# Redesigning a minibinder for a Pseudomonas DUF3077 protein

How can a small binder cover a long helical surface that mixes hydrocarbon with charge? Greasy side chains gain from burial, while polar ones need partners to replace the water they lose. This is the problem posed by the target, a DUF3077 domain-containing protein from Pseudomonas.

Target sequence: MSRPENTTGINLAQHLMTVESCFGNTPIDNRGLMVFNVAGGTNIEDALETAKTLSSGLGQICDHLHDSLNMGEMAYCDGVKTLAFIAEAVSALVWSVQRGMKPRAEGEVRQ

Starting binder, 63 residues with two helices: MSDDYEEDIEELKAKAKRYAKKNLKALEDLEEILEAYDLDDDDSRAALDRALRRFKDDDDDDD

The predicted pose of the binder on its target:
Amino acid sequence: MSRPENTTGINLAQHLMTVESCFGNTPIDNRGLMVFNVAGGTNIEDALETAKTLSSGLGQICDHLHDSLNMGEMAYCDGVKTLAFIAEAVSALVWSVQRGMKPRAEGEVRQ
Amino acid sequence: MSDDYEEDIEELKAKAKRYAKKNLKALEDLEEILEAYDLDDDDSRAALDRALRRFKDDDDDDD
């Protein structure tokens, strides 16, 4: 006597869910694990909104970084690493979304 | 059955591509900053390389 919660599966949600995508390299441990991941099975529109925000902000921060360096400020390596990490997160988000929009026929011609 | 379904999916695909390209341009900007300002750090270079490698499977113009 289970309370099934899924009987309404009558929508596009199954075509619009993210596919898990791990990122955040672990070079010291080097066991192939990643520090972070984009969870699979989440709403693709939410993941896209996050990617939009991060990619837009990253571009603006890069512009500011360039201006700061021209004015003699120091942008140490940690600043660059932070921005590269944000770019890696965006890449993982976009990848997870693009995979989630594929029809599961994996490489099958969908056109 | 094709109410707004296919149009919505195409828009989502276009957004994903647009954000990926914006991200790639930012990565290229970071690489230029690292070279132009002599931020000589192997860790920073490695971080950029890892982020860029993720986009190589996208098979955009690698030029």
């Amino acid at each position: 006597m289970s309370r099934p919660e899924n009987t309404t599966g009558i929508n596009l949600a199954q075509h619009l869910m993210t596919v898990e995508s791990c990122f955040g390299n672990t070079p010291i441990d080097n066991r192939g694990l990643m520090v972070f991941n984009v969870a699979g099975g989440t709403n693709i529109e939410d993941a896209l909104e996050t990617a939009k925000t991060l990619s837009s902000g990253l571009g603006q921060i890069c512009d500011h970084l360039h201006d700061s360096l021209n004015m003699g400020e120091m942008a140490y390596c940690d600043g660059v690493k932070t921005l590269a990490f944000i770019a890696e997160a965006v890449s993982a988000l976009v990848w997870s979304v693009q995979r989630g929009m594929k029809p599961r026929a994996e490489g099958e011609v969908r056109q | 059955m094709s109410d707004d379904y296919e149009e919505d999916i195409e828009e989502l695909k276009a957004k994903a591509k647009r954000y990926a390209k914006k991200n790639l341009k930012a990565l290229e900007d970071l690489e230029e900053i690292l070279e132009a300002y002599d931020l000589d750090d192997d860790d920073s270079r490695a971080a950029l390389d890892r982020a860029l490698r993720r986009f190589k499977d996208d098979d955009d113009d690698d030029d």

Everything here is computational: structures and outcomes come from prediction, not from an assay. Each mutant is built on the baseline, the best design so far, and compared with it. All substitutions are in the binder, and target residues are identified as such.

## Tyr5 to Glu, Asp8 to Val, Asp29 to Ile

In helix 1, Tyr5 rests on target Leu12, Asp8 has no steady partner, and Asp29 lies near the like-charged target Asp63. Is this mutant worth making for tighter binding?

Prediction: Yes, likely worth it. It becomes the baseline.

Glu5 and Val8 both touch target Leu12, and Ile29 packs against target Cys62 and His66. Replacing charge repulsion with packing plausibly helps, though no substitution is isolated.

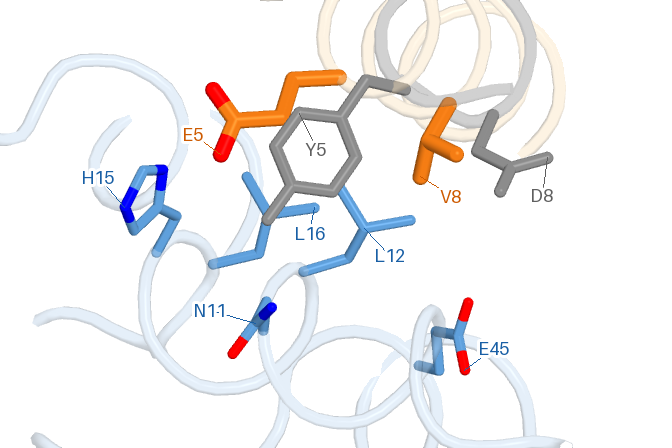
Tyr5 to Glu and Asp8 to Val near target Leu12 and Leu16, with old side chains gray, new ones orange and target residues blue. The close-ups each come from a single predicted structure, whose polar contacts are dashed; a bond that most other predictions lack is treated as absent in the text.

## Lys15 to Arg, Leu39 to Phe, Asp58 to Val

Lys15 touches target Leu48, the loop residue Leu39 touches target Ala75 and Cys77, and Asp58 in helix 2 lacks a steady contact. Should this mutant bind worse than the baseline?

Prediction: No, it should bind better, and it is the new baseline.

Arg15 adds a salt bridge to target Glu49, Phe39 stays on target Ala75, and Val58 meets target Ser91, Val94 and Trp95. These gains seem to outweigh two lost salt bridges to target Lys81.

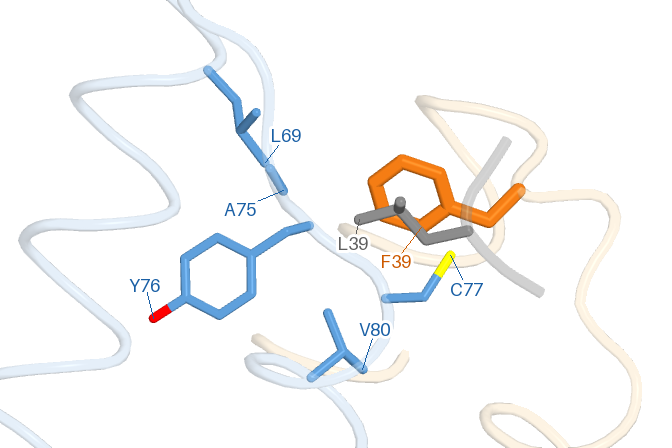
Leu39 to Phe beside target Ala75, Tyr76 and Cys77.

## Asn23 to Trp, Ala26 to Val, Asp57 to Asn

Midway along helix 1, Asn23 hydrogen-bonds to target Ser91 and the backbone of target Ala87. Ala26 sits against target Leu58 and Cys62, and Asp57 grazes target Trp95. Is binding left unchanged?

Prediction: No, it falls sharply.

No reliable bound arrangement emerges. Crowding at 23 or 26 is one possible cause.

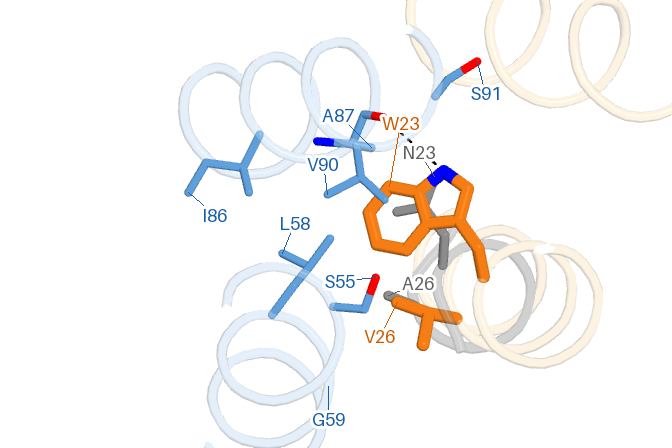
Asn23 to Trp and Ala26 to Val near target Leu58, Ala87 and Val90.

## Asn23 to Arg, Ala26 to Arg, Glu32 to Lys

Asn23 and Ala26 have those same partners, while Glu32 only brushes target His66. Is affinity expected to increase?

Prediction: No, a large decrease is expected.

Again the binder cannot be placed with confidence. Two long, charged side chains probably suit this largely nonpolar stretch poorly.

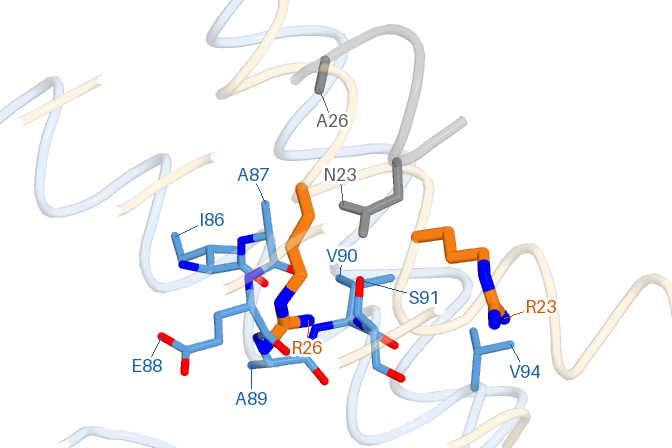
Asn23 to Arg and Ala26 to Arg, overlaid on the baseline pose near target Ala87, Val90 and Ser91.

## Tyr19 to Gln, Lys22 to Asn, Tyr37 to Thr

Tyr19 covers target Leu48, Ala51 and Lys52. Lys22 touches target Ser55 and hydrogen-bonds to target Ser56, while Tyr37 hydrogen-bonds to target Leu69 and Asn70. Does this mutant merit synthesis?

Prediction: No, it probably binds far worse.

Gln19 exchanges target Leu48 for a hydrogen bond to target Ser55, Asn22 hardly reaches the surface, and Thr37 keeps only its packing on target Leu69. The losses may add up.

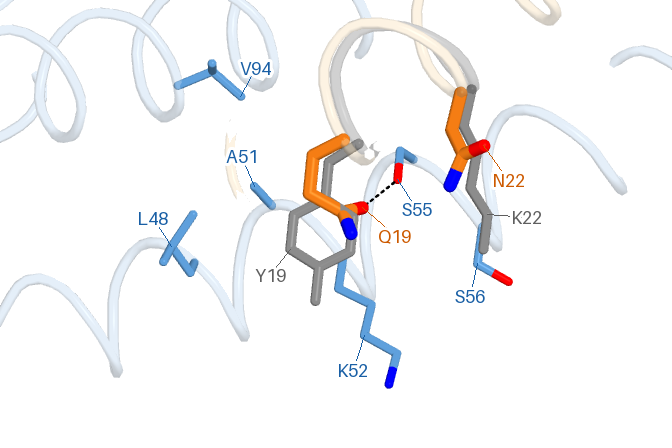
Tyr19 to Gln and Lys22 to Asn beside target Leu48, Lys52 and Ser55.

## Asp43 to Glu, Ala51 to Leu, Asp61 to Asn

In helix 2, Asp43 touches target Lys81 and Ala51 touches target Glu88. Asp61, in the tail, pairs with target Lys102. Should we expect weaker binding?

Prediction: Yes, much weaker than the baseline.

Glu43 and Asn61 lose their partners. Leu51 touches target Ala84 and Glu88, but its bulk may shift the binder, since helix 1 loses two hydrogen bonds.

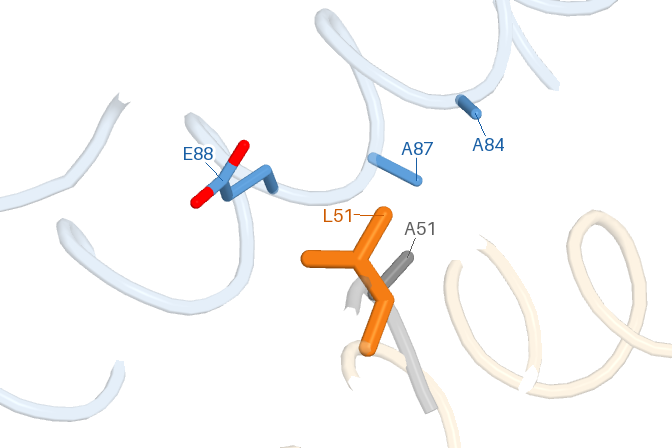
Ala51 to Leu against target Ala84, Ala87 and Glu88.

## Asn23 to Ser, Leu52 to Arg, Phe55 to Leu

Asn23 bonds to target Ala87 and Ser91, Leu52 has no steady partner, and Phe55 skims target Ser91. Does binding stay the same?

Prediction: No, it goes up, making this the baseline.

Ser23 makes only light contact and Arg52 no steady one. Leu55, however, settles onto target Ala87 and Ser91, and binder Arg54 now hydrogen-bonds to that serine. The substitutions may together let helix 2 seat better.

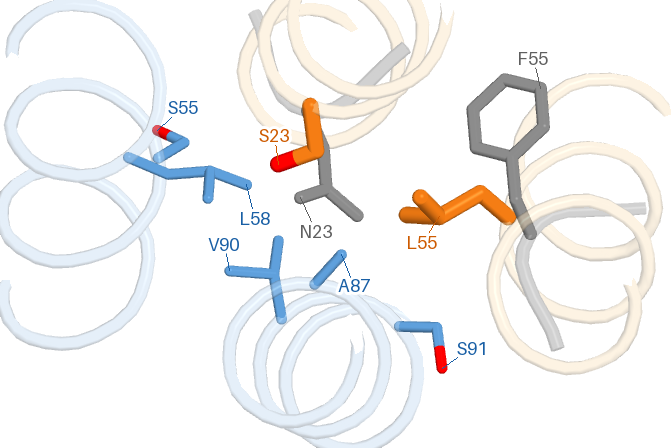
Asn23 to Ser and Phe55 to Leu near target Ala87, Val90 and Ser91.

## Leu12 to Gln, Ile33 to Gln, Asp61 to Lys

Binder Leu12 packs against target Leu48 and Met101, and Ile33 against target Leu65, His66 and Leu69. Asp61 now only grazes target Gln98 and Lys102. Should affinity rise?

Prediction: No change is expected, so the baseline stays.

Gln12 keeps both partners, and Lys61 is marginal. Gln33 hydrogen-bonds to target His66, perhaps offsetting lost packing.

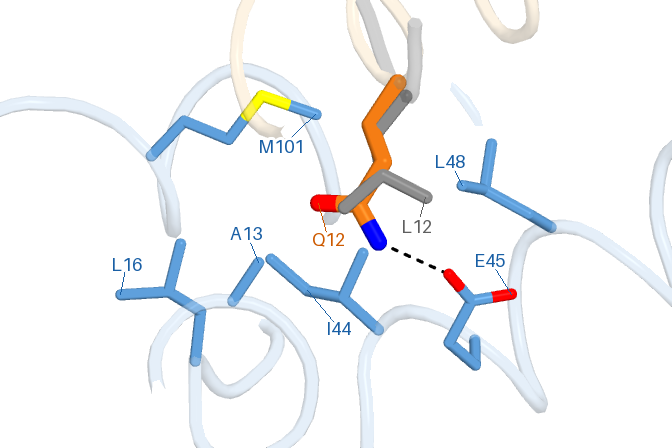
Leu12 to Gln beside target Leu48 and Met101.

## Leu34 to Met, Tyr37 to Leu, Ser44 to Thr

Leu34 rests on target Val80 and Tyr37 on target Leu69, while Ser44 brushes target Cys77, Val80 and Lys81. Is this one worth making for a tighter hold?

Prediction: Probably not; binding looks unchanged.

Met34 and Leu37 preserve the packing, Leu37 also reaches target Ala75, and Thr44 remains peripheral. Other nonpolar side chains apparently serve equally well.

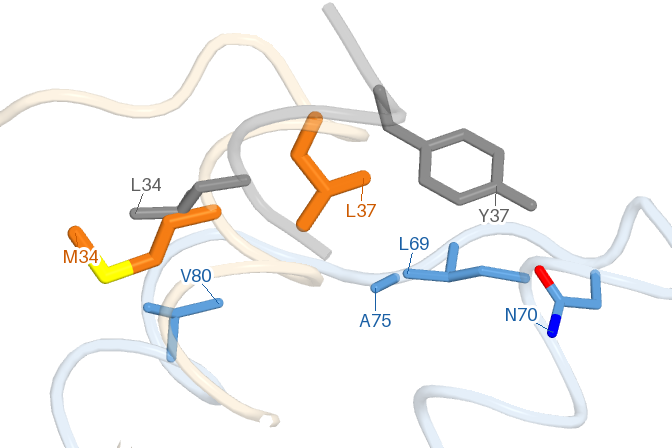
Tyr37 to Leu and Leu34 to Met near target Leu69, Ala75 and Val80.

## Arg15 to Lys, Tyr19 to Asn, Phe39 to Met

Arg15 pairs with target Glu49, Tyr19 covers target Leu48, Ala51 and Lys52, and Phe39 touches target Ala75 and Cys77. Should this mutant bind less well?

Prediction: No, about the same as the baseline.

Lys15 drops the salt bridge, Asn19 hydrogen-bonds to target Ser55, and Met39 adds target Tyr76. The ring at 19 thus seems dispensable, so its loss alone is unlikely to explain the Gln19 mutant.

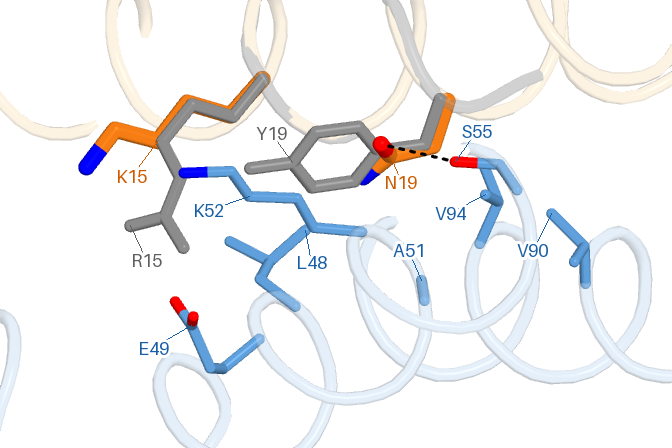
Tyr19 to Asn and Arg15 to Lys near target Leu48, Glu49 and Ser55.

## Met1 to Tyr, Leu30 to Val, Leu48 to Phe

Met1 has no steady contact. Leu30 packs against target Cys62 and Leu83, and binder Leu48 against target Val80 and Ala84. Is binding unaffected?

Prediction: No, it goes down.

Tyr1 reaches target Met101 and Pro103, but Val30 and Phe48 make only glancing contacts. Valine is probably too short here, and the ring may be the wrong shape.

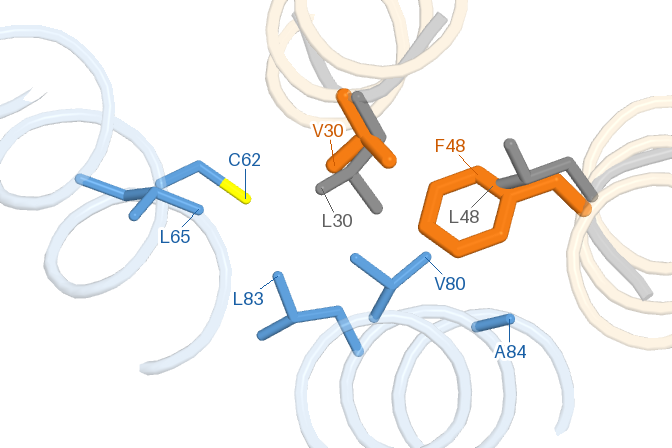
Leu30 to Val and Leu48 to Phe near target Cys62, Val80, Leu83 and Ala84.

## Leu12 to Lys, Arg54 to Asn, Leu55 to Trp

Leu12 touches target Leu48 and Met101, and Leu55 touches target Ala87 and Ser91. Arg54 pairs with target Glu88, packs on target Phe23, and hydrogen-bonds to target Ser91 and the Cys22 backbone. Is higher affinity expected?

Prediction: No, a steep drop is expected.

Lys12 gains a salt bridge to target Glu45, and Trp55 shifts toward target Val90. Asn54 loses nearly the whole arginine network, a likely cause.

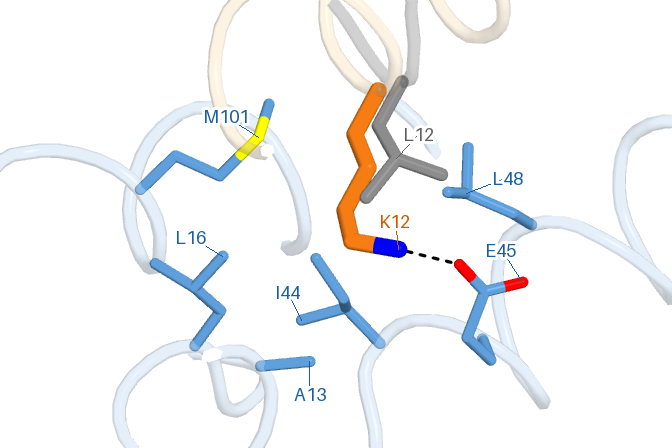
Leu12 to Lys beside target Glu45, Leu48 and Met101.

## Ser23 to Met, Tyr37 to Asn, Arg50 to Leu

Ser23 skims target Ser55, Leu58 and Val90, and Tyr37 rests on target Leu69. Arg50 touches target Asn25 and pairs with target Glu88. Would synthesis pay off?

Prediction: Probably not; binding appears the same.

Met23 packs against the serine's neighbors and target Ala87, so a longer, flexible side chain can fit. That gain may balance the salt bridge Leu50 loses. Asn37 moves to target Met71.

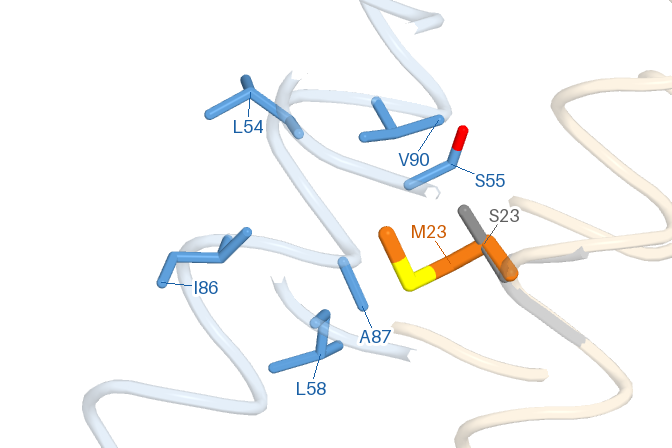
Ser23 to Met among target Ser55, Leu58, Ala87 and Val90.

## Phe39 to Glu, Asp41 to Tyr, Val58 to Ile

In the connecting loop, Phe39 touches target Ala75 and Cys77, and Asp41 shares the latter. Val58 lies on target Val94 and Trp95. Should this mutant bind worse?

Prediction: Yes, worse than the baseline.

Ile58 retains that packing, but Glu39 merely grazes target Met74 and Tyr41 finds no steady partner. The loop probably loses its grip when a charge replaces its nonpolar anchor.

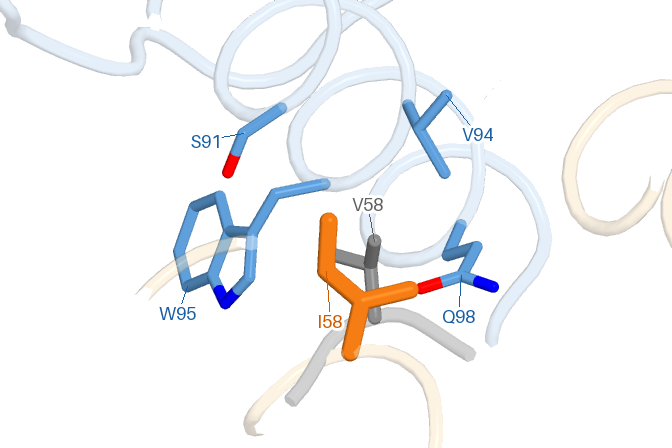
Val58 to Ile beside target Ser91, Val94 and Trp95.

## Leu12 to Ala, Ala20 to Asp, Arg54 to Tyr

Leu12 touches target Leu48 and Met101, Ala20 faces target Val94, and Arg54 links target Cys22, Phe23, Glu88 and Ser91. Does binding hold steady?

Prediction: No, it falls a long way.

Ala12 loses target Leu48, and Asp20 puts a charge against the valine. Tyr54 touches target Glu88 but cannot form the salt bridge. Any of these could contribute.

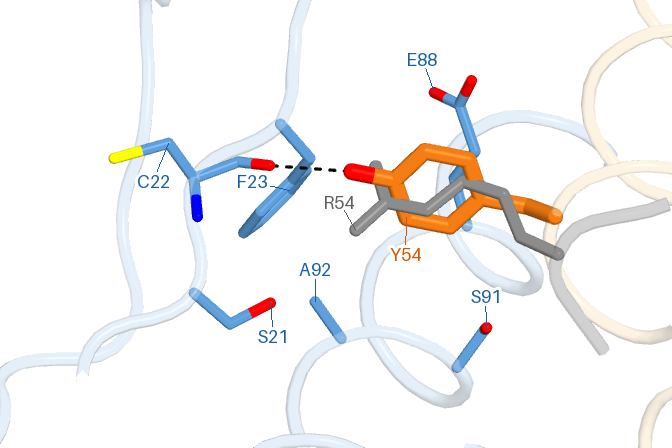
Arg54 to Tyr near target Cys22, Phe23, Glu88 and Ser91.

## Lys22 to Arg, Ala26 to Ser, Ser44 to Thr

Lys22 touches target Ser55, Ala26 sits against target Leu58 and Cys62, and Ser44 lies loosely by target Lys81. Is a gain in affinity expected?

Prediction: No, it should stay about level.

Arg22 adds a salt bridge to target Asp63, perhaps offset by contacts lost along helix 2. Ser26 is small enough to keep both partners, and Thr44 stays marginal.

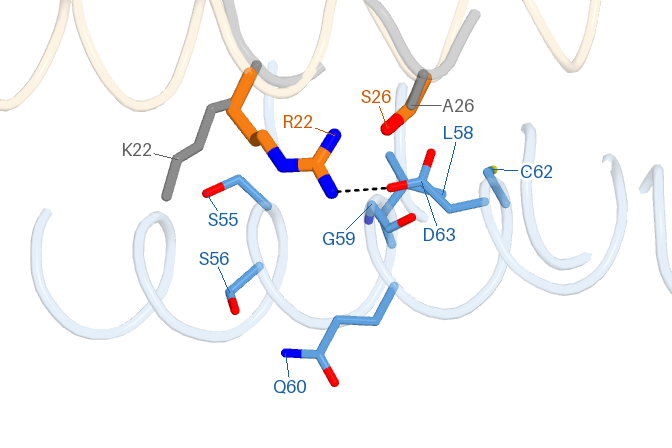
Ala26 to Ser and Lys22 to Arg near target Ser55, Leu58, Cys62 and Asp63.

## Leu12 to Gln, Leu34 to Ser, Ser44 to Thr

Leu12 packs against target Leu48 and Met101, Leu34 against target Val80, and Ser44 brushes that valine. Is this mutant worth synthesizing?

Prediction: No, it probably binds worse.

Gln12 adds a hydrogen bond to target Glu45, but Ser34 hardly reaches the valine, and binder Arg54 loses its salt bridge. Gln12 and Thr44 appeared in neutral mutants, which makes Ser34 the likeliest cause.

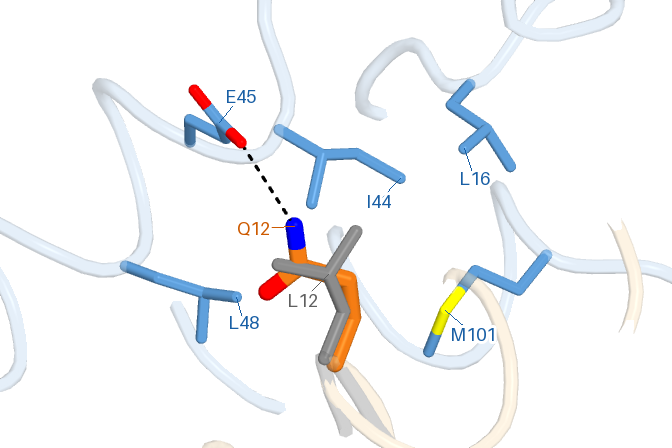
Leu12 to Gln beside target Glu45, Leu48 and Met101.

## The resulting design

The best design is the baseline reached with Ser23, Arg52 and Leu55. It also carries Glu5, Val8, Ile29, Arg15, Phe39 and Val58, and is predicted to bind far better than the start, with a confidently modelled interface.

Final sequence: MSDDEEEVIEELKARAKRYAKKSLKALEILEEILEAYDFDDDDSRAALDRARRRLKDVDDDDD

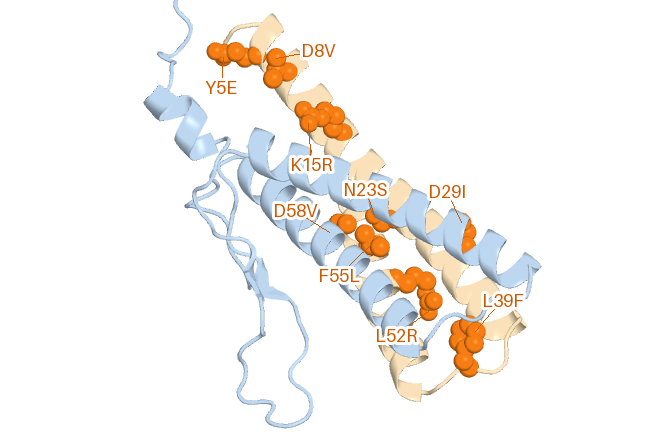
The final complex, with the target pale blue, the binder pale orange and side chains that differ from the start as orange spheres.

## What this target wants

Because substitutions came in groups, advice on single positions is inferred. The predictions favor nonpolar side chains along the binder's contact face: Ile29 and Leu30 at target Cys62, leucine or methionine at 34 and Leu48 at target Val80, phenylalanine or methionine at 39 by target Ala75, Leu55 at target Ala87, and Val58 at target Val94 and Trp95.

They also favor Arg54 as the polar anchor at target Glu88 and Ser91, lysine or arginine at 22, and small residues at 20, 26 and 51. Position 23 accepts serine or methionine, and 19, 33 and 37 tolerate some polar replacements.

The predictions argue against tryptophan or arginine at 23 combined with extra bulk at 26, shortening the leucines at 30 and 34, placing acids at 20 or 39, and replacing Arg54.